A target surface built mostly from helix poses a mixed chemical problem. On this zinc-finger domain-containing protein from Streptomyces, leucines and aromatic rings lie among glutamines, hydroxyl groups and charges, and a binder has to cover the greasy parts without stranding the polar ones. The binder here is an 88-residue minibinder. Every structure and outcome below comes from computation, so a gain or loss describes a predicted interface and not a measured affinity.

The target sequence is MTDKPSRLELLYFARRVIVQQAQTSLAQLDRWISVEKEREAARRRAEDRRPPPPEWLLERGIGAESPPALIHQGGCAMADGVRIQPISEGQARRALYEHVEACPFCNPDTALHFVPE

The binder starts as GAIDFAALSSREEDRAIRRYFQILRRFLSLFFQYVIAILAGDAERAERLFEQAYEALGQMAPYVEPERLQEYLDFLRAGHEEAMRMFD

Folding the sequences together gives this model.
Amino acid sequence: MTDKPSRLELLYFARRVIVQQAQTSLAQLDRWISVEKEREAARRRAEDRRPPPPEWLLERGIGAESPPALIHQGGCAMADGVRIQPISEGQARRALYEHVEACPFCNPDTALHFVPE
Amino acid sequence: GAIDFAALSSREEDRAIRRYFQILRRFLSLFFQYVIAILAGDAERAERLFEQAYEALGQMAPYVEPERLQEYLDFLRAGHEEAMRMFD
Repeated sequence: MTDKPSRLELLYFARRVIVQQAQTSLAQLDRWISVEKEREAARRRAEDRRPPPPEWLLERGIGAESPPALIHQGGCAMADGVRIQPISEGQARRALYEHVEACPFCNPDTALHFVPE
Repeated sequence: GAIDFAALSSREEDRAIRRYFQILRRFLSLFFQYVIAILAGDAERAERLFEQAYEALGQMAPYVEPERLQEYLDFLRAGHEEAMRMFD
């Protein structure tokens, strides 16, 4: 039977075009998603290679001599990045022994189990 | 497909994304106008709209594998030829 197409058959054709376009667009989006996932993975790999943050920090005072003022634990929110110097555990213990103050916010003396003489 | 998106910079990729969706928007707009023209019995307008939609779909060549695009174009034209028989 070679009957003329109906309005219903036209609407089914339109439906199939929408399905085809959705499949094409999803395939293209999946390719872009894959590229972005790889970029995110590469950023995480670069992040994992950064040196660990320092464990101890020395804050120097304001002034021409810039004397030691406070010892902090690494990551202390009260540490000023401009006058902050990373130091070793031994340097932190030496500074506390020489009466440089422990930051009252992060308590590095407690973390070092430091007992003043 | 025709473009290796893994080799593009982020900025170049953003331009490709914009262009793809501009083509998609144009194609869908023309295709829906085409369906409306057929339902309205306007065969001459339907033919003009189909040719514009077909051309717009062809602009996806940089984004779709050539064989897949050709299958899509052939499917679209076959459907159009069948739909135009409504006016016989």

Each trial is compared with the working design, the best so far, and only improvements are carried forward.

What happens with E to L at position 13 and I to L at position 17, in the binder's first helix? Both original residues rest against target W32, and E13 forms a salt bridge with target R39 while lying near target E36. The result is a predicted loss. No reliable binding arrangement emerges, and neither substitution can be blamed alone.

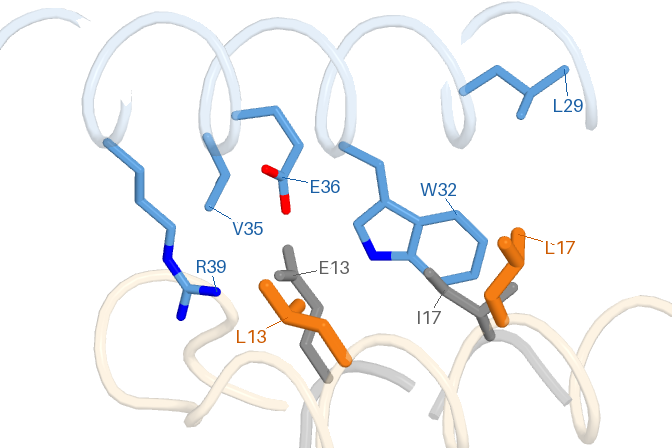
E to L at position 13 and I to L at position 17 near target W32, E36 and R39, with old side chains gray, new ones orange and target residues blue. Only one of the repeated predictions is pictured each time, with dashes for its possible hydrogen bonds; the discussion ignores those that don't recur across predictions.

Does D to E at position 88 matter, where the binder's terminal residue makes a backbone hydrogen bond to target K4? It is predicted to be tolerated, without benefit. The bond persists, presumably because a backbone contact depends little on side-chain length.

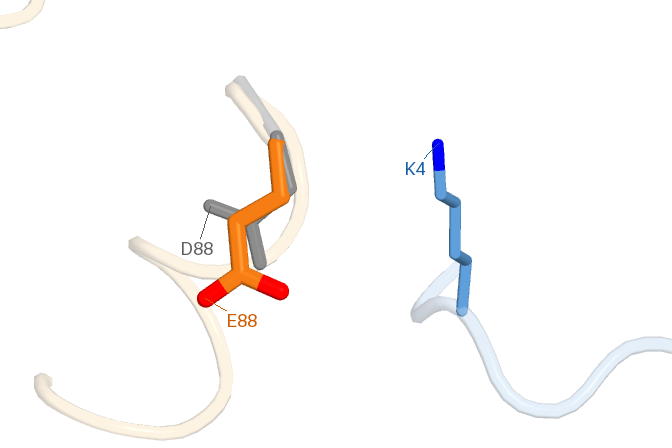
D to E at position 88 beside target K4.

How about S to W at position 9 with R to D at position 85? Loop residue S9 grazes target R39, while R85, in the third helix, lies against target P5 and hydrogen-bonds to the backbone of target D3. The modelled interface deteriorates, leaving the binder's placement uncertain. An aspartate might repel D3, but the tryptophan could also contribute.

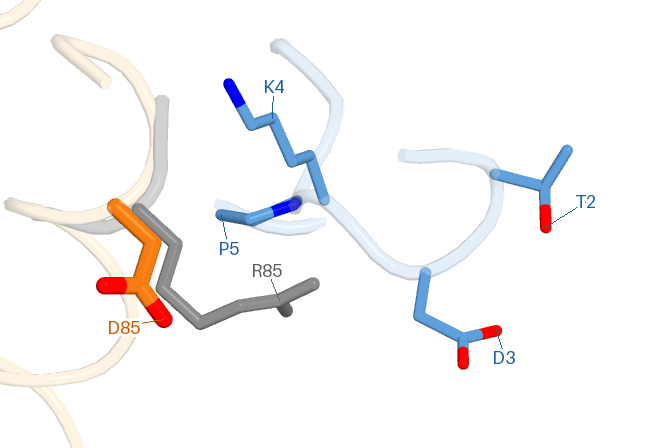
R to D at position 85 near target D3, K4 and P5.

And R to F at position 85 alone, offering a ring where arginine meets target D3 and P5? This is predicted to be damaging. With no dependable model of the complex, a poor fit for the rigid ring is only a guess.

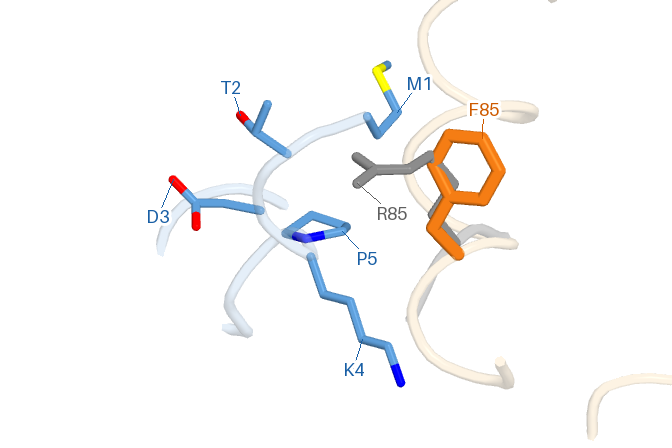
R to F at position 85 near target D3, K4 and P5.

What does F to W at position 5 do, enlarging a loop residue that leans on target Q28 and W32? The prediction is essentially unchanged. Tryptophan keeps both partners, so its extra area appears to add little.

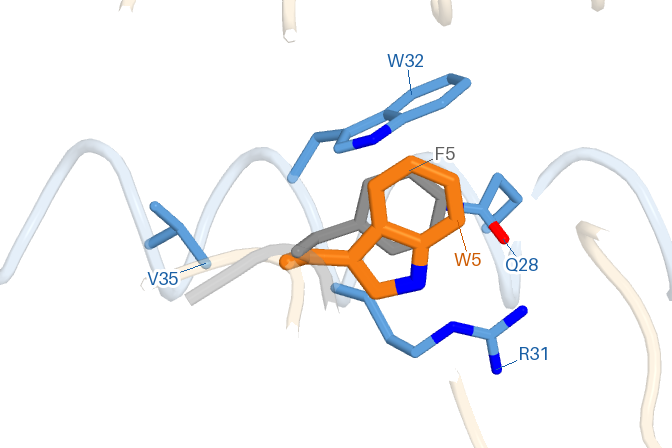
F to W at position 5 with target Q28, R31, W32 and V35.

What follows from E to Q at position 13, neutralizing the side chain that touches target W32 and sits between target R39 and E36? It brings a predicted gain, and Q13 enters the working design. Glutamine leaves W32 but hydrogen-bonds to R39, while binder F5 and A6 reach target V35. The amide probably escapes repulsion from E36 while keeping a link to the arginine. A salt bridge has to be judged together with its charged neighbours.

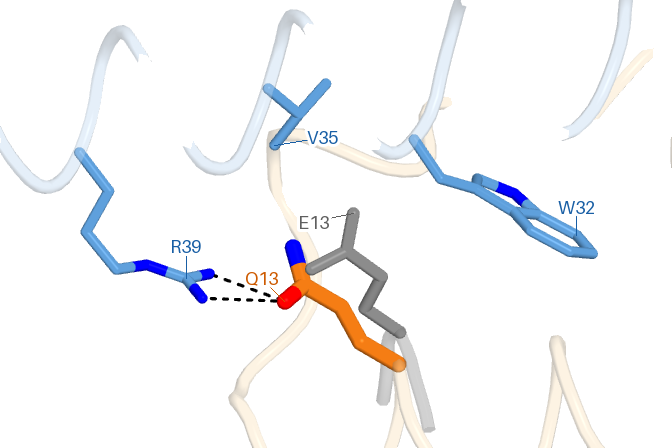
E to Q at position 13 with target W32, V35 and R39.

How does Y to F at position 20 fare? This first-helix tyrosine hydrogen-bonds to target S25 and nestles against S25, Q28 and W32. The predicted loss is large, and the binder has no convincing placement. Since only the hydroxyl is removed, its bond to S25 is likely an anchor.

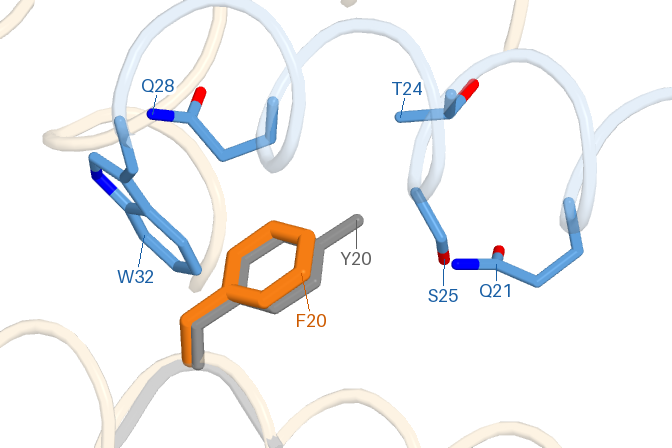
Y to F at position 20 among target S25, Q28 and W32.

What of I to V at position 38 with M to Y at position 86? I38, in the first helix, touches target L10, and M86, in the third, spans target P5, R7 and L10. Together they are predicted to be damaging. Valine still meets L10, but tyrosine keeps only P5, and binder V35 also loses L10. Thinner coverage of that leucine is a plausible cause, though the two effects cannot be separated.

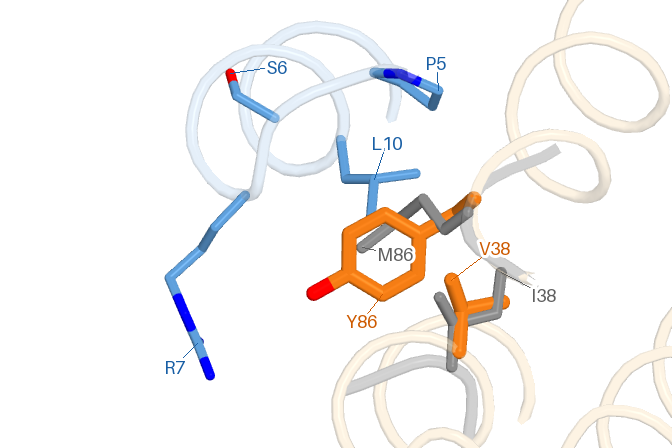
M to Y at position 86 and I to V at position 38 around target P5, R7 and L10.

What comes of Y to H at position 20, putting a different polar ring where tyrosine meets target S25, Q28 and W32? The modelled interface deteriorates sharply, with no trustworthy arrangement left. Histidine can form hydrogen bonds but is shorter. Taken with phenylalanine, it suggests that the site needs both the hydroxyl and the reach of tyrosine.

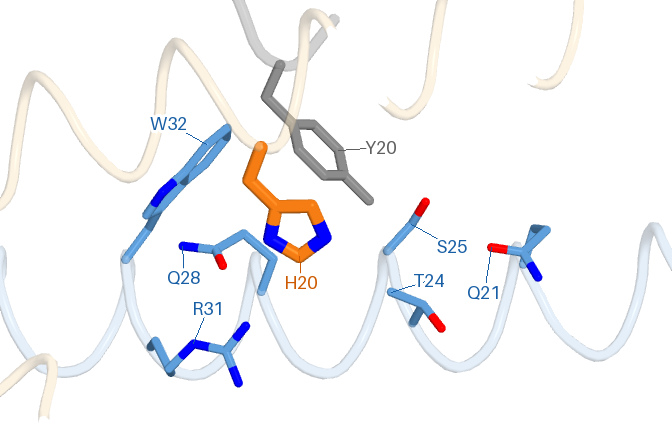
Y to H at position 20 among target S25, Q28 and W32.

What is the effect of H to V at position 80, a third-helix residue that only brushes target F13? It is a predicted loss, and the complex becomes uncertain. So slight a contact does not explain the result.

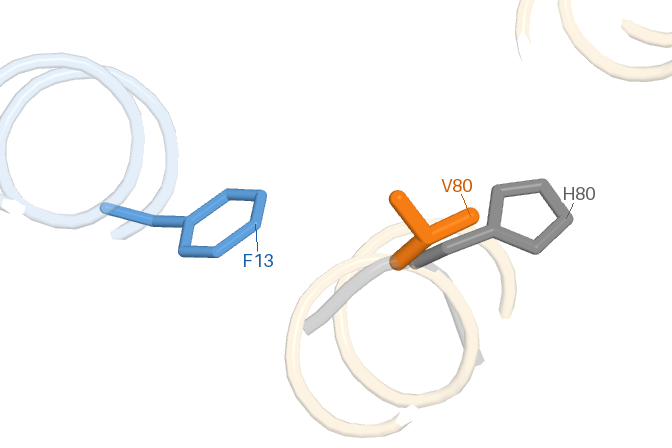
H to V at position 80 near target F13.

How is L to E at position 39 received, where the first helix lies against target R7 and L10? It is predicted to be severely damaging, and no clear binding mode remains. Although arginine is positively charged, leucine probably uses its hydrocarbon stem along with L10, a greasy setting in which a carboxylate would be costly to bury.

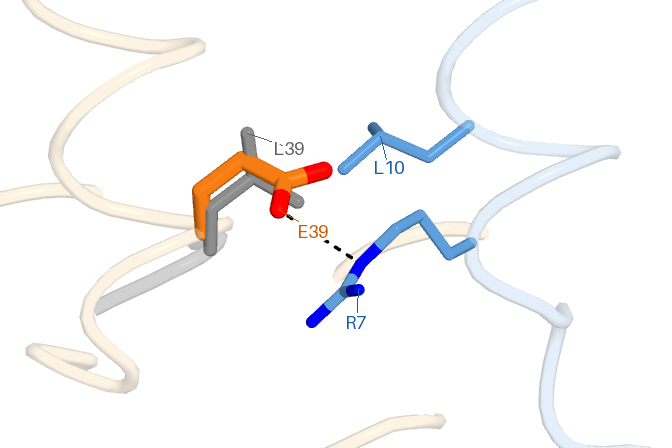
L to E at position 39 beside target R7 and L10.

What about Y to N at position 72, shrinking a third-helix residue that contacts target Q20 and Q21 and hydrogen-bonds to the latter? The modelled interface improves, and N72 joins Q13 in the working design. Asparagine hydrogen-bonds to target T24, binder V64 and R68 also reach T24, and binder F27 meets Q21. The smaller side chain may let its neighbours settle closer to this polar stretch.

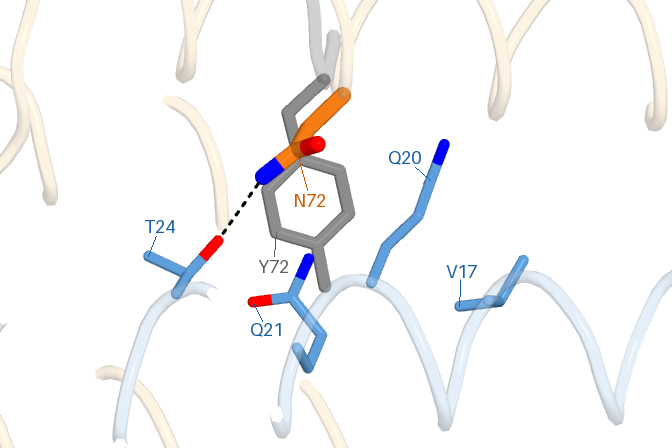
Y to N at position 72 with target Q20, Q21 and T24.

Does D to W at position 88 make a difference at the terminus whose backbone bonds to target K4? The outcome is about level, so D88 stays. Tryptophan finds no lasting partner, and binder R85 loses target D3 and P5, while binder M86 trades P5 for target S6 and E9. These shifts may roughly cancel.

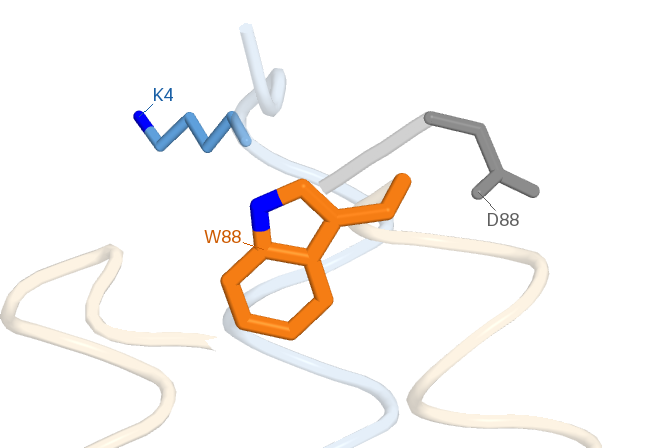
D to W at position 88 near target K4.

Where does F to R at position 5 lead, given that the ring now touches target W32 and V35? It is predicted to be tolerated, but is not kept. Arginine holds no stable contact, while binder Q13 picks up W32, which may compensate.

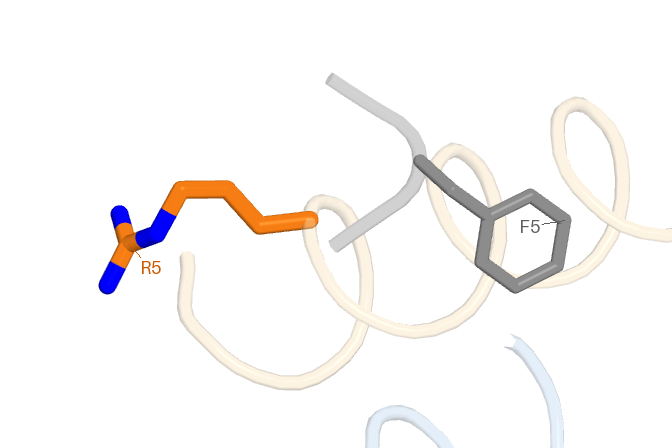
F to R at position 5, with the old binder overlaid on the new pose.

What results from R to L at position 85, replacing the arginine that touches target P5 and bonds to the backbone of target D3? The prediction hardly moves, and R85 remains. Leucine gives up the bond but keeps P5, so packing may be enough here. Phenylalanine's poorer showing could reflect its shape or the earlier working design in which it appears.

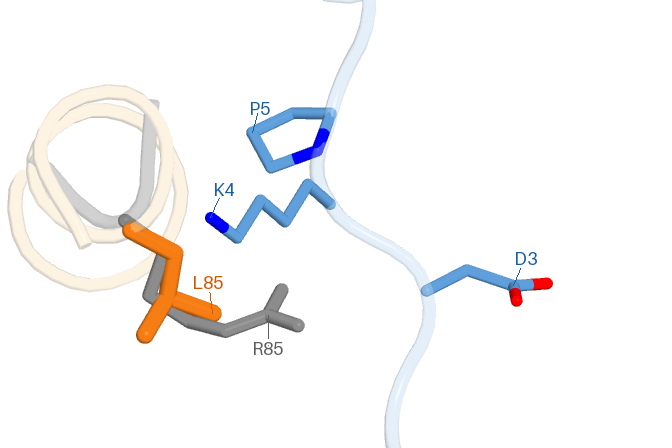
R to L at position 85 near target D3, K4 and P5.

How does the patch formed by target R7 and L10 respond when its partner changes, L to Y at position 39? The modelled interface deteriorates. Tyrosine hydrogen-bonds to the R7 backbone and touches R7 and target L11, but both it and binder V35 are now off L10. The added bond apparently does not repay the lost packing.

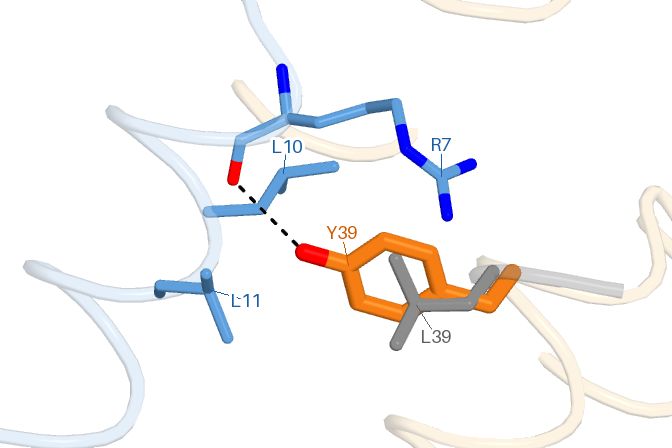
L to Y at position 39 with target R7, L10 and L11.

And L to T at position 39 with E to Q at position 65? The leucine covers target R7 and L10, whereas loop residue E65 only skims target R31. This pair gives a predicted loss. Q65 remains marginal, threonine scarcely reaches R7, and binder V35 again loses L10. The other variants at position 39 make threonine the likelier cause, although it is not isolated.

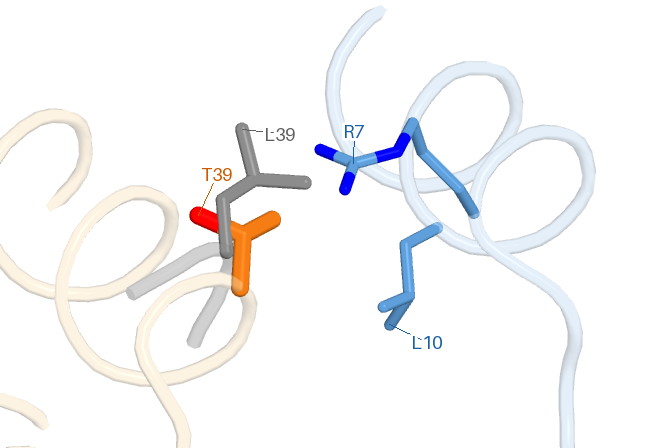
L to T at position 39 beside target R7 and L10.

What does F to N at position 5 bring, with a small amide replacing the ring on target W32 and V35? There is no appreciable predicted change, and F5 stays. Asparagine has no persistent partner, and binder Q13 again meets W32. With tryptophan and arginine also accepted, this position seems to contribute little.

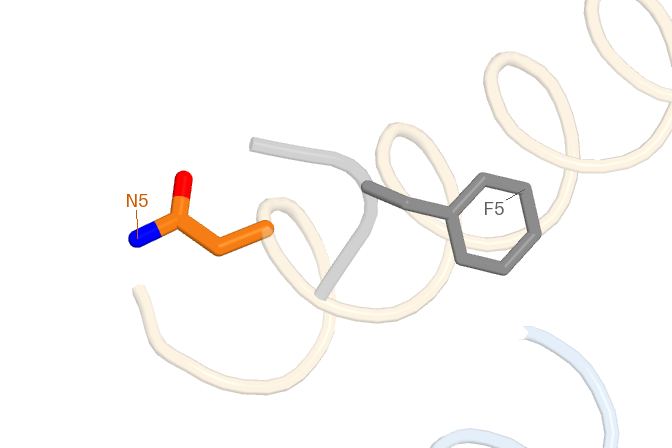
F to N at position 5, with the old binder overlaid on the new pose.

What happens with E to R at position 82 and A to I at position 83, both in the third helix? E82 touches target P5 and lies near the like charge of target E9, while A83 hardly reaches target P5 and L10. The pair is predicted to be advantageous, and both enter the working design. R82 keeps P5, forms salt bridges with target D3 and E9, and takes over the bond to the D3 backbone from binder R85. I83 fits against target L10 and F13. Charge matching and fuller packing probably help, but their shares are unknown.

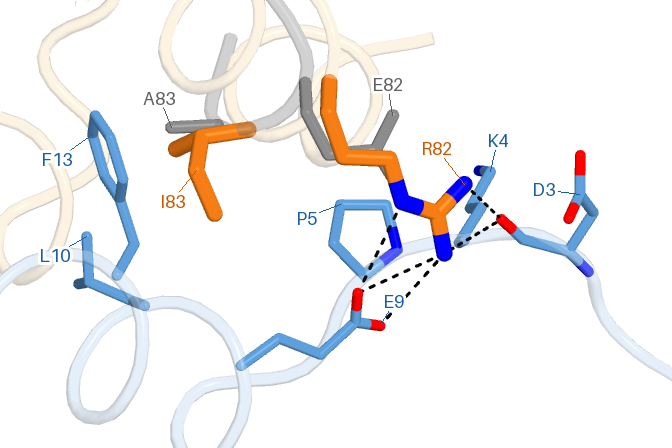
E to R at position 82 and A to I at position 83 with target D3, P5, E9, L10 and F13.

The best design overall carries Q13, N72, R82 and I83. It shows a large predicted gain over the start, and its interface is modelled with confidence.

Its sequence is GAIDFAALSSREQDRAIRRYFQILRRFLSLFFQYVIAILAGDAERAERLFEQAYEALGQMAPYVEPERLQENLDFLRAGHERIMRMFD

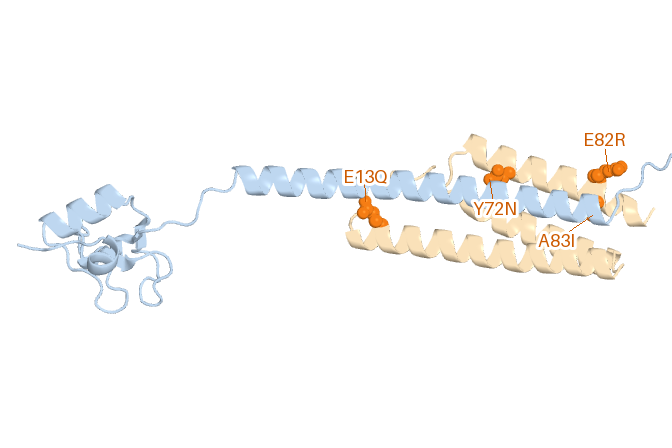
The whole final complex, with the target pale blue, the binder pale orange and side chains that differ from the start as orange spheres.

For this target, the predictions favor a binder with tyrosine at position 20, bonded to target S25 and resting against Q28 and W32, and leucine at position 39, against target R7 and L10. Binder V35, I38 and I83 add to the cover on L10. Binder F27, F31, F32 and F75 line the hydrophobic stretch of target F13, A14, V17 and I18, although no trial tests them.

Around this core, the models prefer neutral glutamine at position 13 near target E36 and R39, and a small amide at position 72 for target T24. They also favor, as a pair, arginine at position 82 for target D3 and E9 and isoleucine at position 83. Binder positions 5 and 88 accept varied side chains, and position 85 accepts arginine or leucine. The predictions argue against removing the hydroxyl or shortening the side chain at position 20, placing an acid or a bulky ring at position 39, and using valine at position 80 or phenylalanine at position 85. More generally, they favor keeping target L10 covered and binder acids away from the target's own.